We started from a nanobody modelled against formate dehydrogenase from Methylobacterium.

The target sequence: MSEPPADAETFLAATDTIAALRSDLSPLEAGLLAGLSLKLAADTRSFARVFALEHALVLRALEILVDLGLLATTARNARTQRCHYEATEEGQMLLRALRSEAAREHSRNS

The starting nanobody: QVQLQESGGGLVQPGGSLRLSCAASGTILSRYSTGWYRQAPGKERELVASINRRDGITYAESVEGRFTISRDNVKNTLYLQMNSLKPEDTAMYYCRDNKHRSWGQGTQVTVSS

A model of the two together, with the target as the first chain:
């Protein structure tokens, strides 16, 4: 039922699924969405720390996802530049598709 | 000021097809995320299909494989080709410019035997 704590394999599988559903996204952009879906991170600093990435790269990816209409920023810390984000309605549709595809794969393998 | 004009709705039999159009002014559809929404009586308005500036497309699961969203950037017009229509697709259909949160007046689609 519940996923185990997210590890690299689980995160990479989710990222790959999103990339297959949305070929217009870069791997980092798909990764931000996967991390949100798996509840690993909902702000840029946490994502950068968990996945050992430069914060500036994560900020750039977030800006692109906001511009594409998949995420929205909910808060911004001017001192640390940390941005909090959530999925838009379009983003939630993609994340539901991710969860459906993961459930289908699990069922097929059992 | 953003203006969105939907057209192309009508009454069709199950299995039929319709093509909706949304002519836009006051915005450039190719710059932002835009999409089609629908609202059946007594239900909340729901996203049906969207297209973003990288031509990334999202469909609601209930319409995937049957509906096709497209955009004509020269005419600044959004389209929704609806095939294999079902009674469940009956609703008022709206286009939306997500940047400006603007809606059109809607066009009615009724699928009835």
């Amino acid at each position: 039922m519940s996923e185990p704590p997210a590890d690299a394999e689980t995160f990479l599988a989710a990222t790959d699924t999103i990339a297959a559903l949305r070929s217009d996204l870069s791997p980092l952009e798909a990764g931000l969405l996967a991390g949100l879906s798996l509840k690993l991170a909902a702000d840029t600093r946490s994502f950068a720390r968990v996945f050992a990435l430069e914060h500036a790269l994560v900020l750039r990816a977030l800006e692109i996802l906001v511009d594409l209409g998949l995420l929205a920023t909910t808060a911004r810390n001017a001192r640390t530049q940390r941005c909090h984000y959530e999925a838009t309605e379009e983003g939630q549709m993609l994340l539901r598709a991710l969860r459906s595809e993961a459930a289908r794969e699990h069922s097929r393998n059992s | 000021q953003v203006q969105l004009q939907e057209s192309g709705g009508g009454l069709v039999q199950p299995g039929g097809s319709l093509r909706l159009s949304c002519a836009a002014s006051g915005t450039i559809l190719s710059r932002y995320s835009t999409g089609w929404y629908r609202q059946a009586p007594g239900k909340e308005r729901e996203l049906v299909a969207s297209i973003n500036r990288r031509d990334g497309i999202t469909y609601a699961e209930s319409v995937e494989g049957r509906f096709t969203i497209s955009r004509d950037n020269v005419k600044n017009t959004l389209y929704l080709q609806m095939n294999s229509l079902k009674p469940e697709d009956t609703a008022m259909y709206y286009c939306r410019d997500n940047k400006h949160r603007s809606w059109g007046q809607g066009t009615q689609v009724t699928v009835s035997s």

Residues are numbered sequentially along each chain, without an antibody scheme. The nanobody leaned mostly on CDR2, which met an acidic patch of loop and helix around the target's Leu68, while its framework Leu47 lay against the target's Glu89, Glu90 and Met93. Every structure and outcome here is a computed prediction, untested by experiment.

Each design was compared with the parent sequence, meaning the best so far. Mutated residues always belong to the binder, and their contact partners to the target.

## Design 1

We began with S33F+S50H+N52W+R54V. Both serines had hydrogen-bonded to the target's Glu90. Asn52 and Arg54 had hydrogen-bonded to Asp24 and touched Leu68, and Arg54 also formed a salt bridge with Glu29. Predicted recognition of the target was poorer, and no reliable binding mode emerged. Bulky and greasy replacements may have suited this polar network badly.

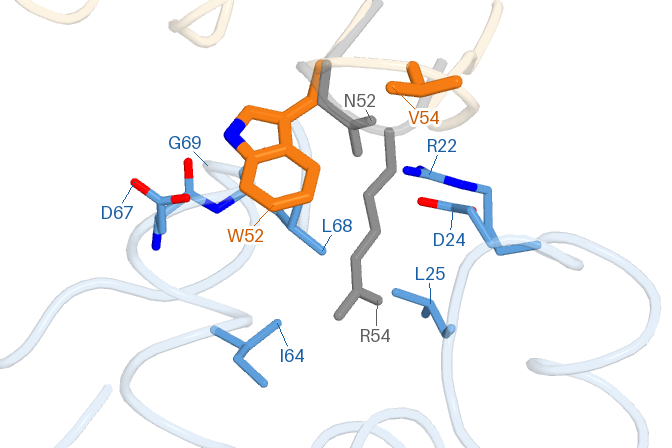
N52W and R54V overlaid on the parent's pose near target Asp24 and Leu68, with old side chains gray, new ones orange and target residues blue. Throughout, dashed lines are the polar contacts of just the one model drawn; only those that persist from model to model count as bonds in the text.

## Design 2

Next came N52V+R53H+Y59L. Asn52 had bonded to the target's Asp24, Arg53 had paired with Asp67, and Tyr59 had grazed Met93. The binder was predicted to be less sticky, and its placement was uncertain. Valine cannot make asparagine's side-chain hydrogen bond, which may have contributed.

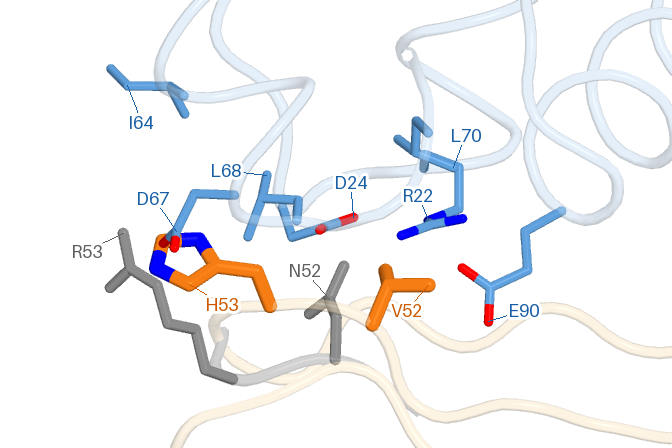
N52V and R53H overlaid on the parent's pose near target Asp24 and Asp67.

## Design 3

N52P+Y59R changed the same asparagine beside the target's Asp24 and the tyrosine near Met93. The modelled interaction lost strength against the parent sequence and found no settled arrangement. Proline donates no hydrogen bond and constrains the backbone, so it could have disturbed CDR2.

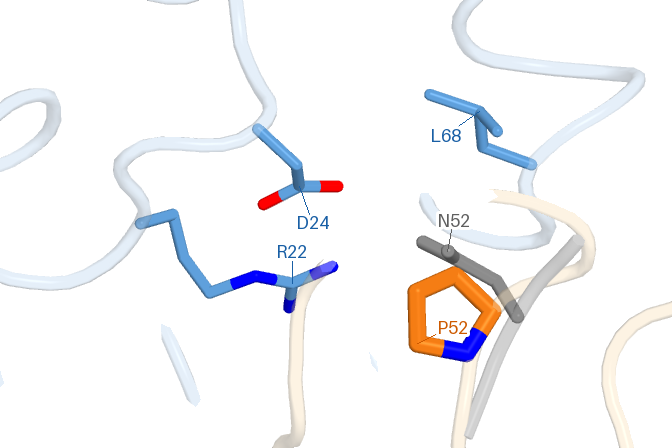
N52P overlaid on the parent's pose near target Asp24 and Leu68.

## Design 4

In R54T+N98K, Arg54 had reached the target's Asp24, Glu29 and Leu68, while Asn98 had no steady partner. The binder was expected to bind less tightly, and could not be placed reliably. Threonine is short and uncharged, so losing the Glu29 salt bridge was a plausible cause.

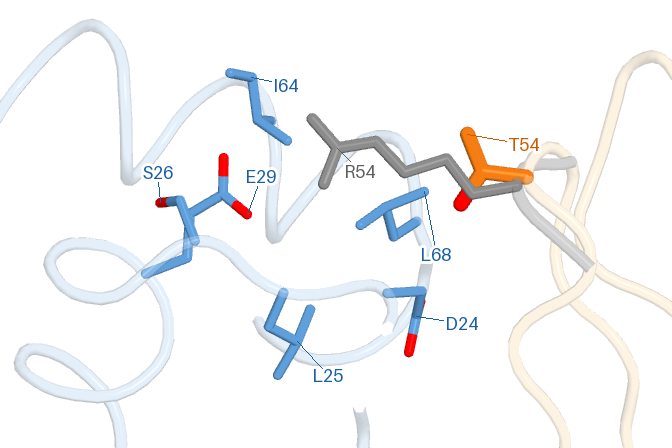
R54T overlaid on the parent's pose near target Asp24 and Glu29.

## Design 5

Then came S50V+R53K+G56R+T58G. Ser50 had bonded to the target's Glu90 and Arg53 to Asp67; Gly56 had skimmed Arg22 and Asp24; Thr58 had bonded to Arg22 and touched Met93. Set against the parent sequence, the prediction was worse, with no clear docking. Perhaps the lost hydroxyls mattered, or the new arginine repelled the target's Arg22.

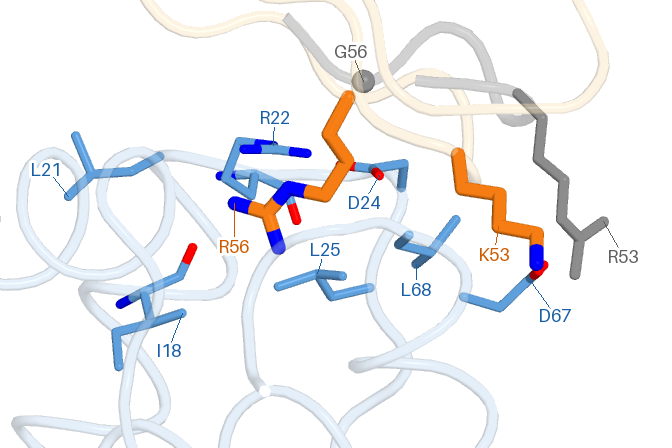
R53K and G56R overlaid on the parent's pose near target Arg22, Asp24 and Asp67.

## Design 6

S33L+S50E+R54Q+G56T replaced the serines bonded to the target's Glu90, the arginine paired with Glu29, and the glycine near Arg22. These substitutions reduced predicted affinity and left the complex ill-defined. Adding an acid beside Glu90 while removing a positive charge probably suited this acidic surface poorly.

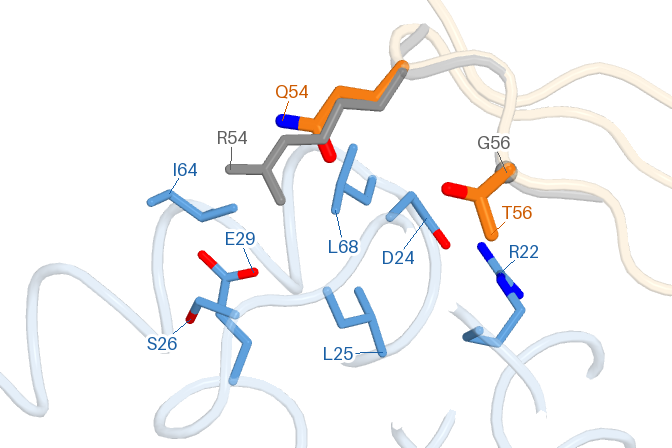
R54Q and G56T overlaid on the parent's pose near target Arg22, Asp24 and Glu29.

## Design 7

N52Q+G56H altered two residues beside the target's Asp24, one bonded to it and one just brushing it. Predicted recognition was poorer, and the orientation was unresolved. Glutamine keeps the amide but is longer, so exact reach may matter at position 52, though the histidine could also have been responsible.

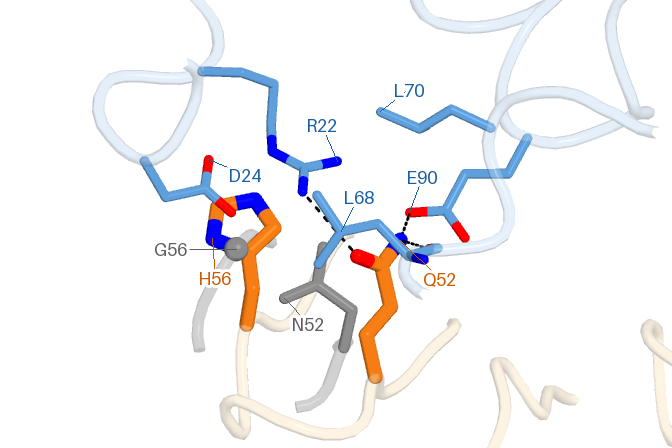
N52Q and G56H near target Arg22, Asp24 and Leu68.

## Design 8

R54K+G56A+I57E+T58Q changed the partner of the target's Glu29, two residues that grazed Arg22, and the threonine bonded to Arg22. The binder came out less sticky in the model, without a dependable fit. Lysine kept the charge but may not have reproduced arginine's hydrogen bonding; the accompanying mutations left that open.

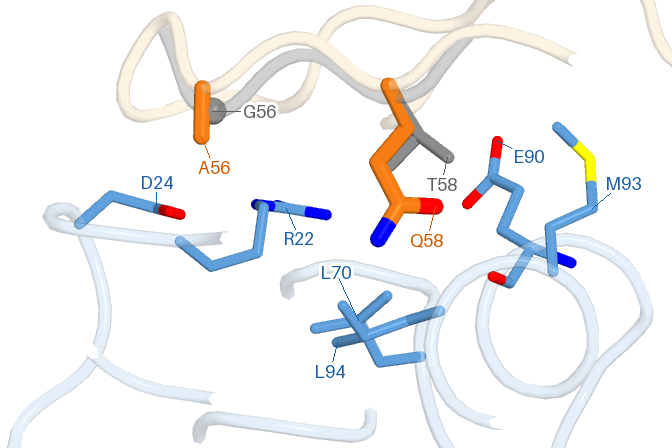
T58Q and G56A overlaid on the parent's pose near target Arg22 and Met93.

## Design 9

In R53S+I57W, Arg53 had formed a salt bridge with the target's Asp67, and Ile57 had lightly met Arg22. The computed interaction lost strength, and no convincing complex formed. Serine may have covered too little of the target, or tryptophan may have been too bulky.

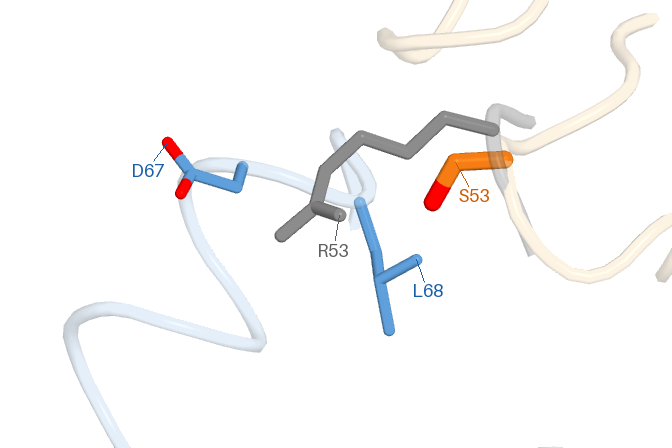
R53S near target Asp67 and Leu68.

## Design 10

S33A+N52H+R53F replaced residues bonded to the target's Glu90, Asp24 and Asp67, respectively. This design was expected to bind less tightly, and its position stayed doubtful. Histidine's ring might have fitted Asn52's place poorly, but the mutations could not be judged separately.

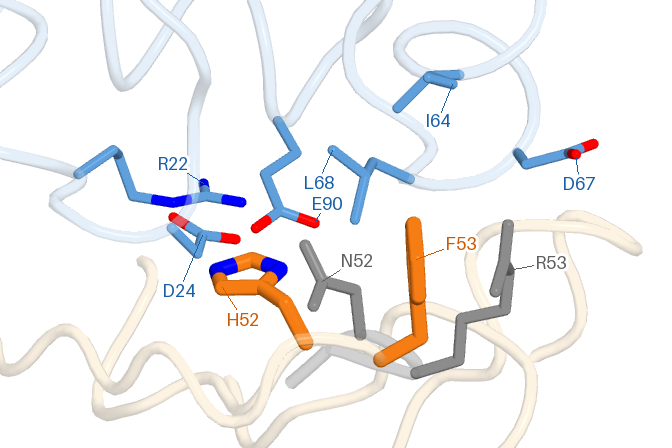
N52H and R53F near target Asp24, Asp67 and Leu68.

## Design 11

S33A+R53F+G56Y again changed the partners of the target's Glu90 and Asp67, this time with the glycine skimming Arg22 and Asp24. The prediction was better than for the parent sequence, and all three mutations were carried forward.

Ala33 made a backbone-to-backbone hydrogen bond with Asp67 and touched Leu68. Phe53 lay against both, while Tyr56 rested on Arg22 and Asp24 and bonded to Leu21's backbone. Elsewhere, the binder's Tyr32 met Asp67, its Lys99 formed a salt bridge there, and its Thr58 switched from Arg22 to Glu90.

The likely benefit was nonpolar cover for Leu68, with Asp67 still given a positive partner. The contrast with design 10 suggested that keeping Asn52, adding Tyr56, or both had mattered.

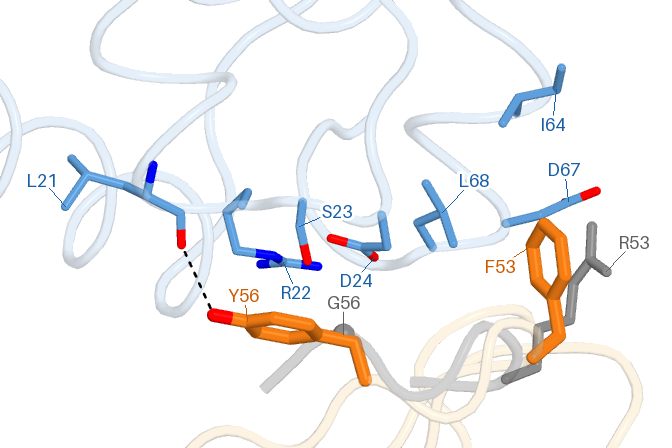
R53F and G56Y near target Leu21, Arg22, Asp24, Asp67 and Leu68.

## Design 12

Next was A33H+F53W+T58Y+R101Y. Ala33 and Phe53 had sat against the target's Asp67 and Leu68, Thr58 had bonded to Glu90, and Arg101 had grazed Ala72. The substitutions sharply reduced predicted affinity, leaving no trustworthy placement. Larger rings may have crowded the fit around Leu68.

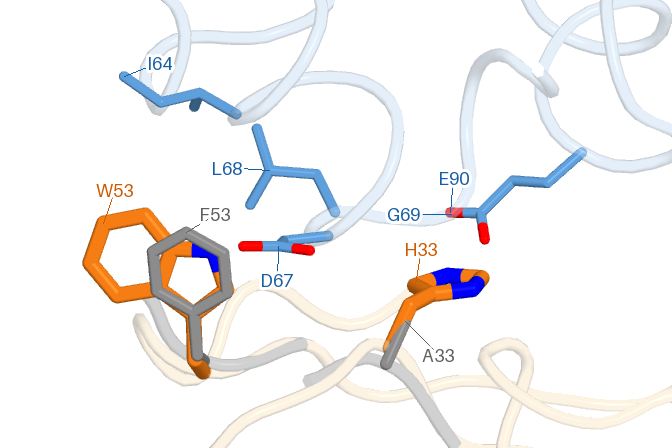
A33H and F53W overlaid on the parent's pose near target Asp67 and Leu68.

## Design 13

In Y32K+R54L+Y59N, Tyr32 had leaned on the target's Asp67, Arg54 had held Asp24 and Glu29, and Tyr59 had brushed Met93. Predicted recognition was far poorer, with no defined binding mode. Leucine could supply neither arginine's charge nor its side-chain hydrogen bonds, a plausible part of the loss.

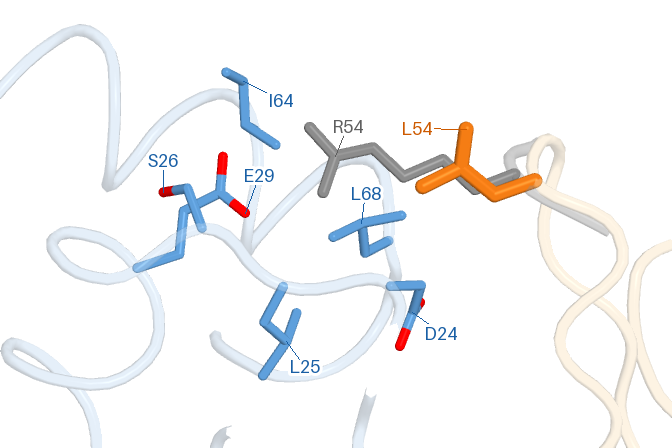
R54L overlaid on the parent's pose near target Asp24 and Glu29.

## Design 14

N52Y+Y56W changed the asparagine bonded to the target's Asp24 and the tyrosine bonded to Leu21's backbone. The binder was predicted to be much less sticky, and docked inconclusively. As with earlier replacements of Asn52, a small amide's fit may have been lost, here with extra bulk nearby.

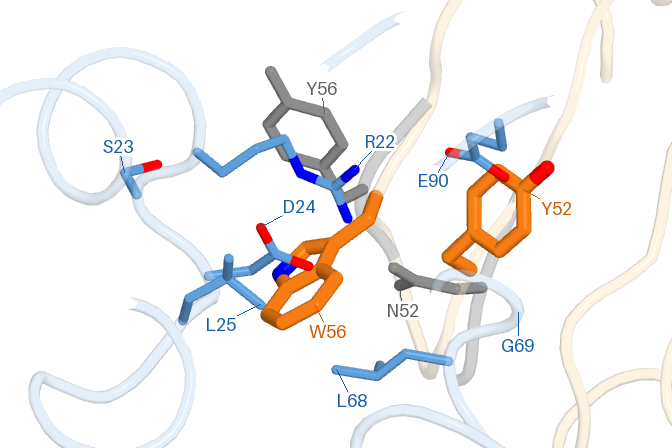
Y56W and N52Y overlaid on the parent's pose near target Arg22, Asp24 and Leu68.

## Design 15

I28T+R31K altered CDR1 residues with no steady target contact. The modelled interaction gained strength, and this became the parent sequence. Neither new residue made a steady contact either, so the contacts did not explain the gain.

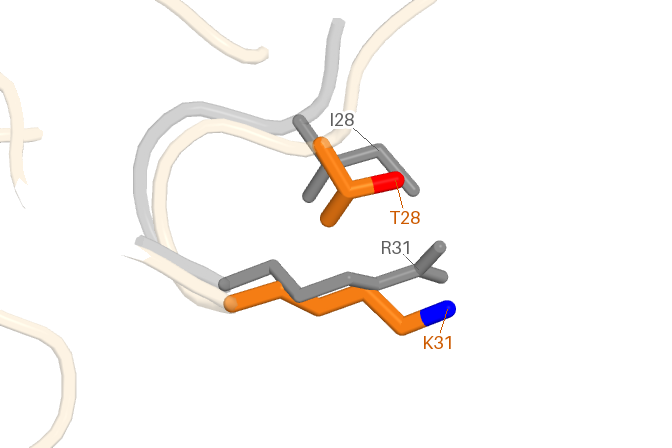
R31K and I28T, with no target residue close enough to be drawn.

## Design 16

In Y32L+R101K, Tyr32 had rested against the target's Asp67, and Arg101 had skimmed Ala72 and Thr73. The binder was expected to bind less tightly. Leu32 only grazed Asp67, and Lys101 brushed just Ala72, so the smaller side chains probably covered less of the target.

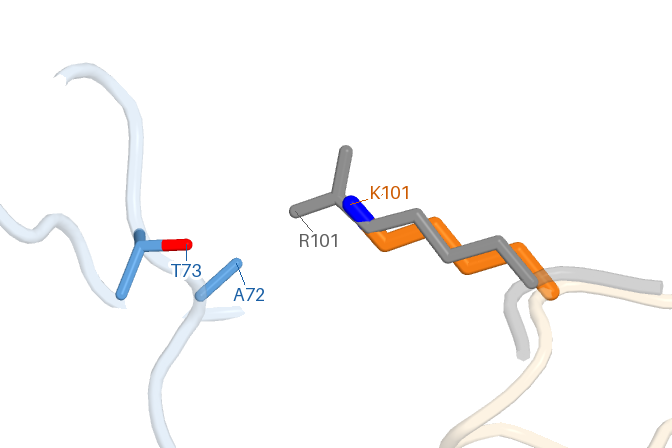
R101K near target Ala72 and Thr73.

## Design 17

Then came Y56L+Y59L+N98Q+K99R. Tyr56 had bonded to the target's Leu21 and covered Arg22 and Asp24, Tyr59 and Asn98 had grazed Met93 and Gly69, and Lys99 had paired with Asp67. The prediction beat the parent sequence, and all four mutations were kept.

Leu56 still covered Arg22 and Asp24 without the hydrogen bond, and Leu59 had no steady contact. Gln98 reached Glu90, while Arg99 kept the salt bridge and lay along Val66 and Asp67. The binder's Tyr37 now hydrogen-bonded to Glu90, and its Arg96 paired with Glu89 and Glu90. Ala33 lost its backbone bond, and Leu47 let go of Glu89. Fuller engagement of the target's acids by CDR3 may have outweighed those losses.

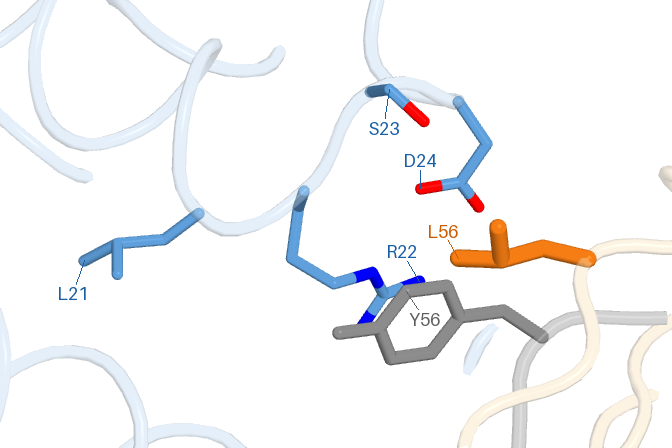
Y56L near target Leu21, Arg22 and Asp24.

## Design 18

In A33V+R96A+Q98L+R99Y, Ala33 had touched the target's Leu68, Arg96 had paired with Glu89 and Glu90, Gln98 had met Glu90, and Arg99 had paired with Asp67. The substitutions greatly reduced predicted affinity, and the complex became uncertain. Stripping positive charge from opposite these acids was the likeliest reason.

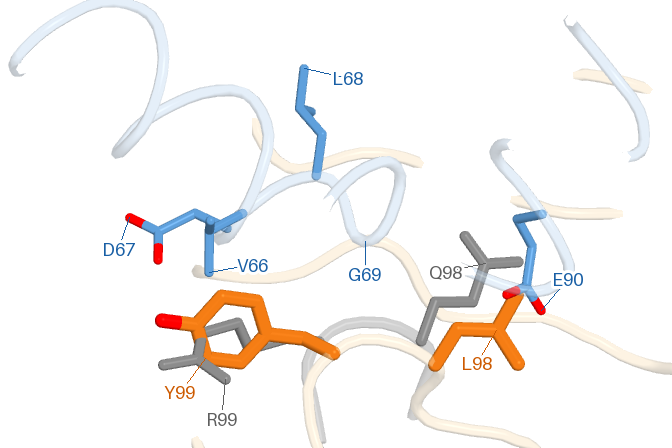
R99Y and Q98L overlaid on the parent's pose near target Asp67 and Glu90.

## Design 19

R99S+R101H replaced the arginine lying along the target's Val66 and Asp67, and another resting on Thr88. Predicted recognition was far poorer, without a credible arrangement. Serine could not preserve the Asp67 salt bridge, although the change at 101 may also have cost something.

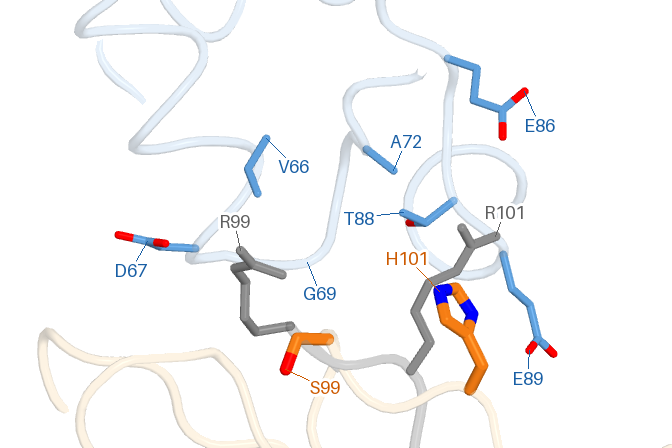
R99S and R101H overlaid on the parent's pose near target Val66, Asp67 and Thr88.

## What the predictions favored

The best overall was design 17, predicted to be far better than the start, with a confidently modelled interface. It carried I28T+R31K+S33A+R53F+G56L+Y59L+N98Q+K99R.

Its sequence: QVQLQESGGGLVQPGGSLRLSCAASGTTLSKYATGWYRQAPGKERELVASINFRDLITLAESVEGRFTISRDNVKNTLYLQMNSLKPEDTAMYYCRDQRHRSWGQGTQVTVSS

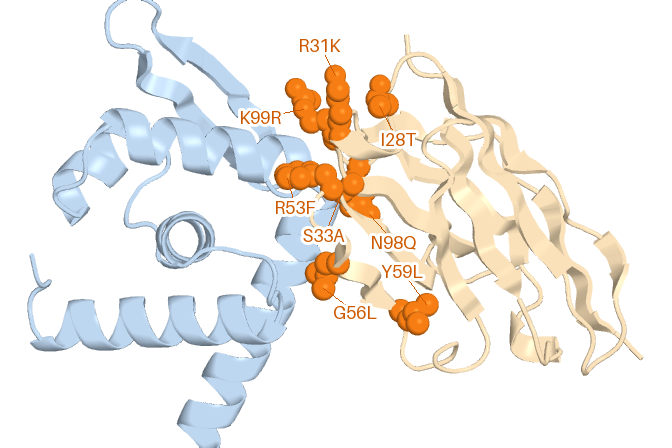
The final complex, with the target pale blue, the binder pale orange and side chains differing from the start as orange spheres.

So what did this target want? The predictions favored long, positive side chains facing its acids: the binder's Arg54 at Glu29, Arg96 at Glu89 and Glu90, and Arg99 at Asp67. They favored hydrogen-bond donors alongside, with Asn52 at the target's Asp24 and Tyr37 at Glu90, which Gln98 also touched.

Around the target's Leu68 and Asp67, they favored a small Ala33 with aromatic Phe53 and Tyr32. Tyrosine or leucine at binder position 56 covered Arg22 and Asp24, while Leu47 and Arg101 supported the edges at Met93 and Thr88.

The predictions argued against replacing Asn52 or Arg54, removing CDR3's arginines, enlarging positions 33 and 53 beyond alanine and phenylalanine, or putting an acid opposite Glu90. Because mutations always came in groups, each of these preferences remains an inference.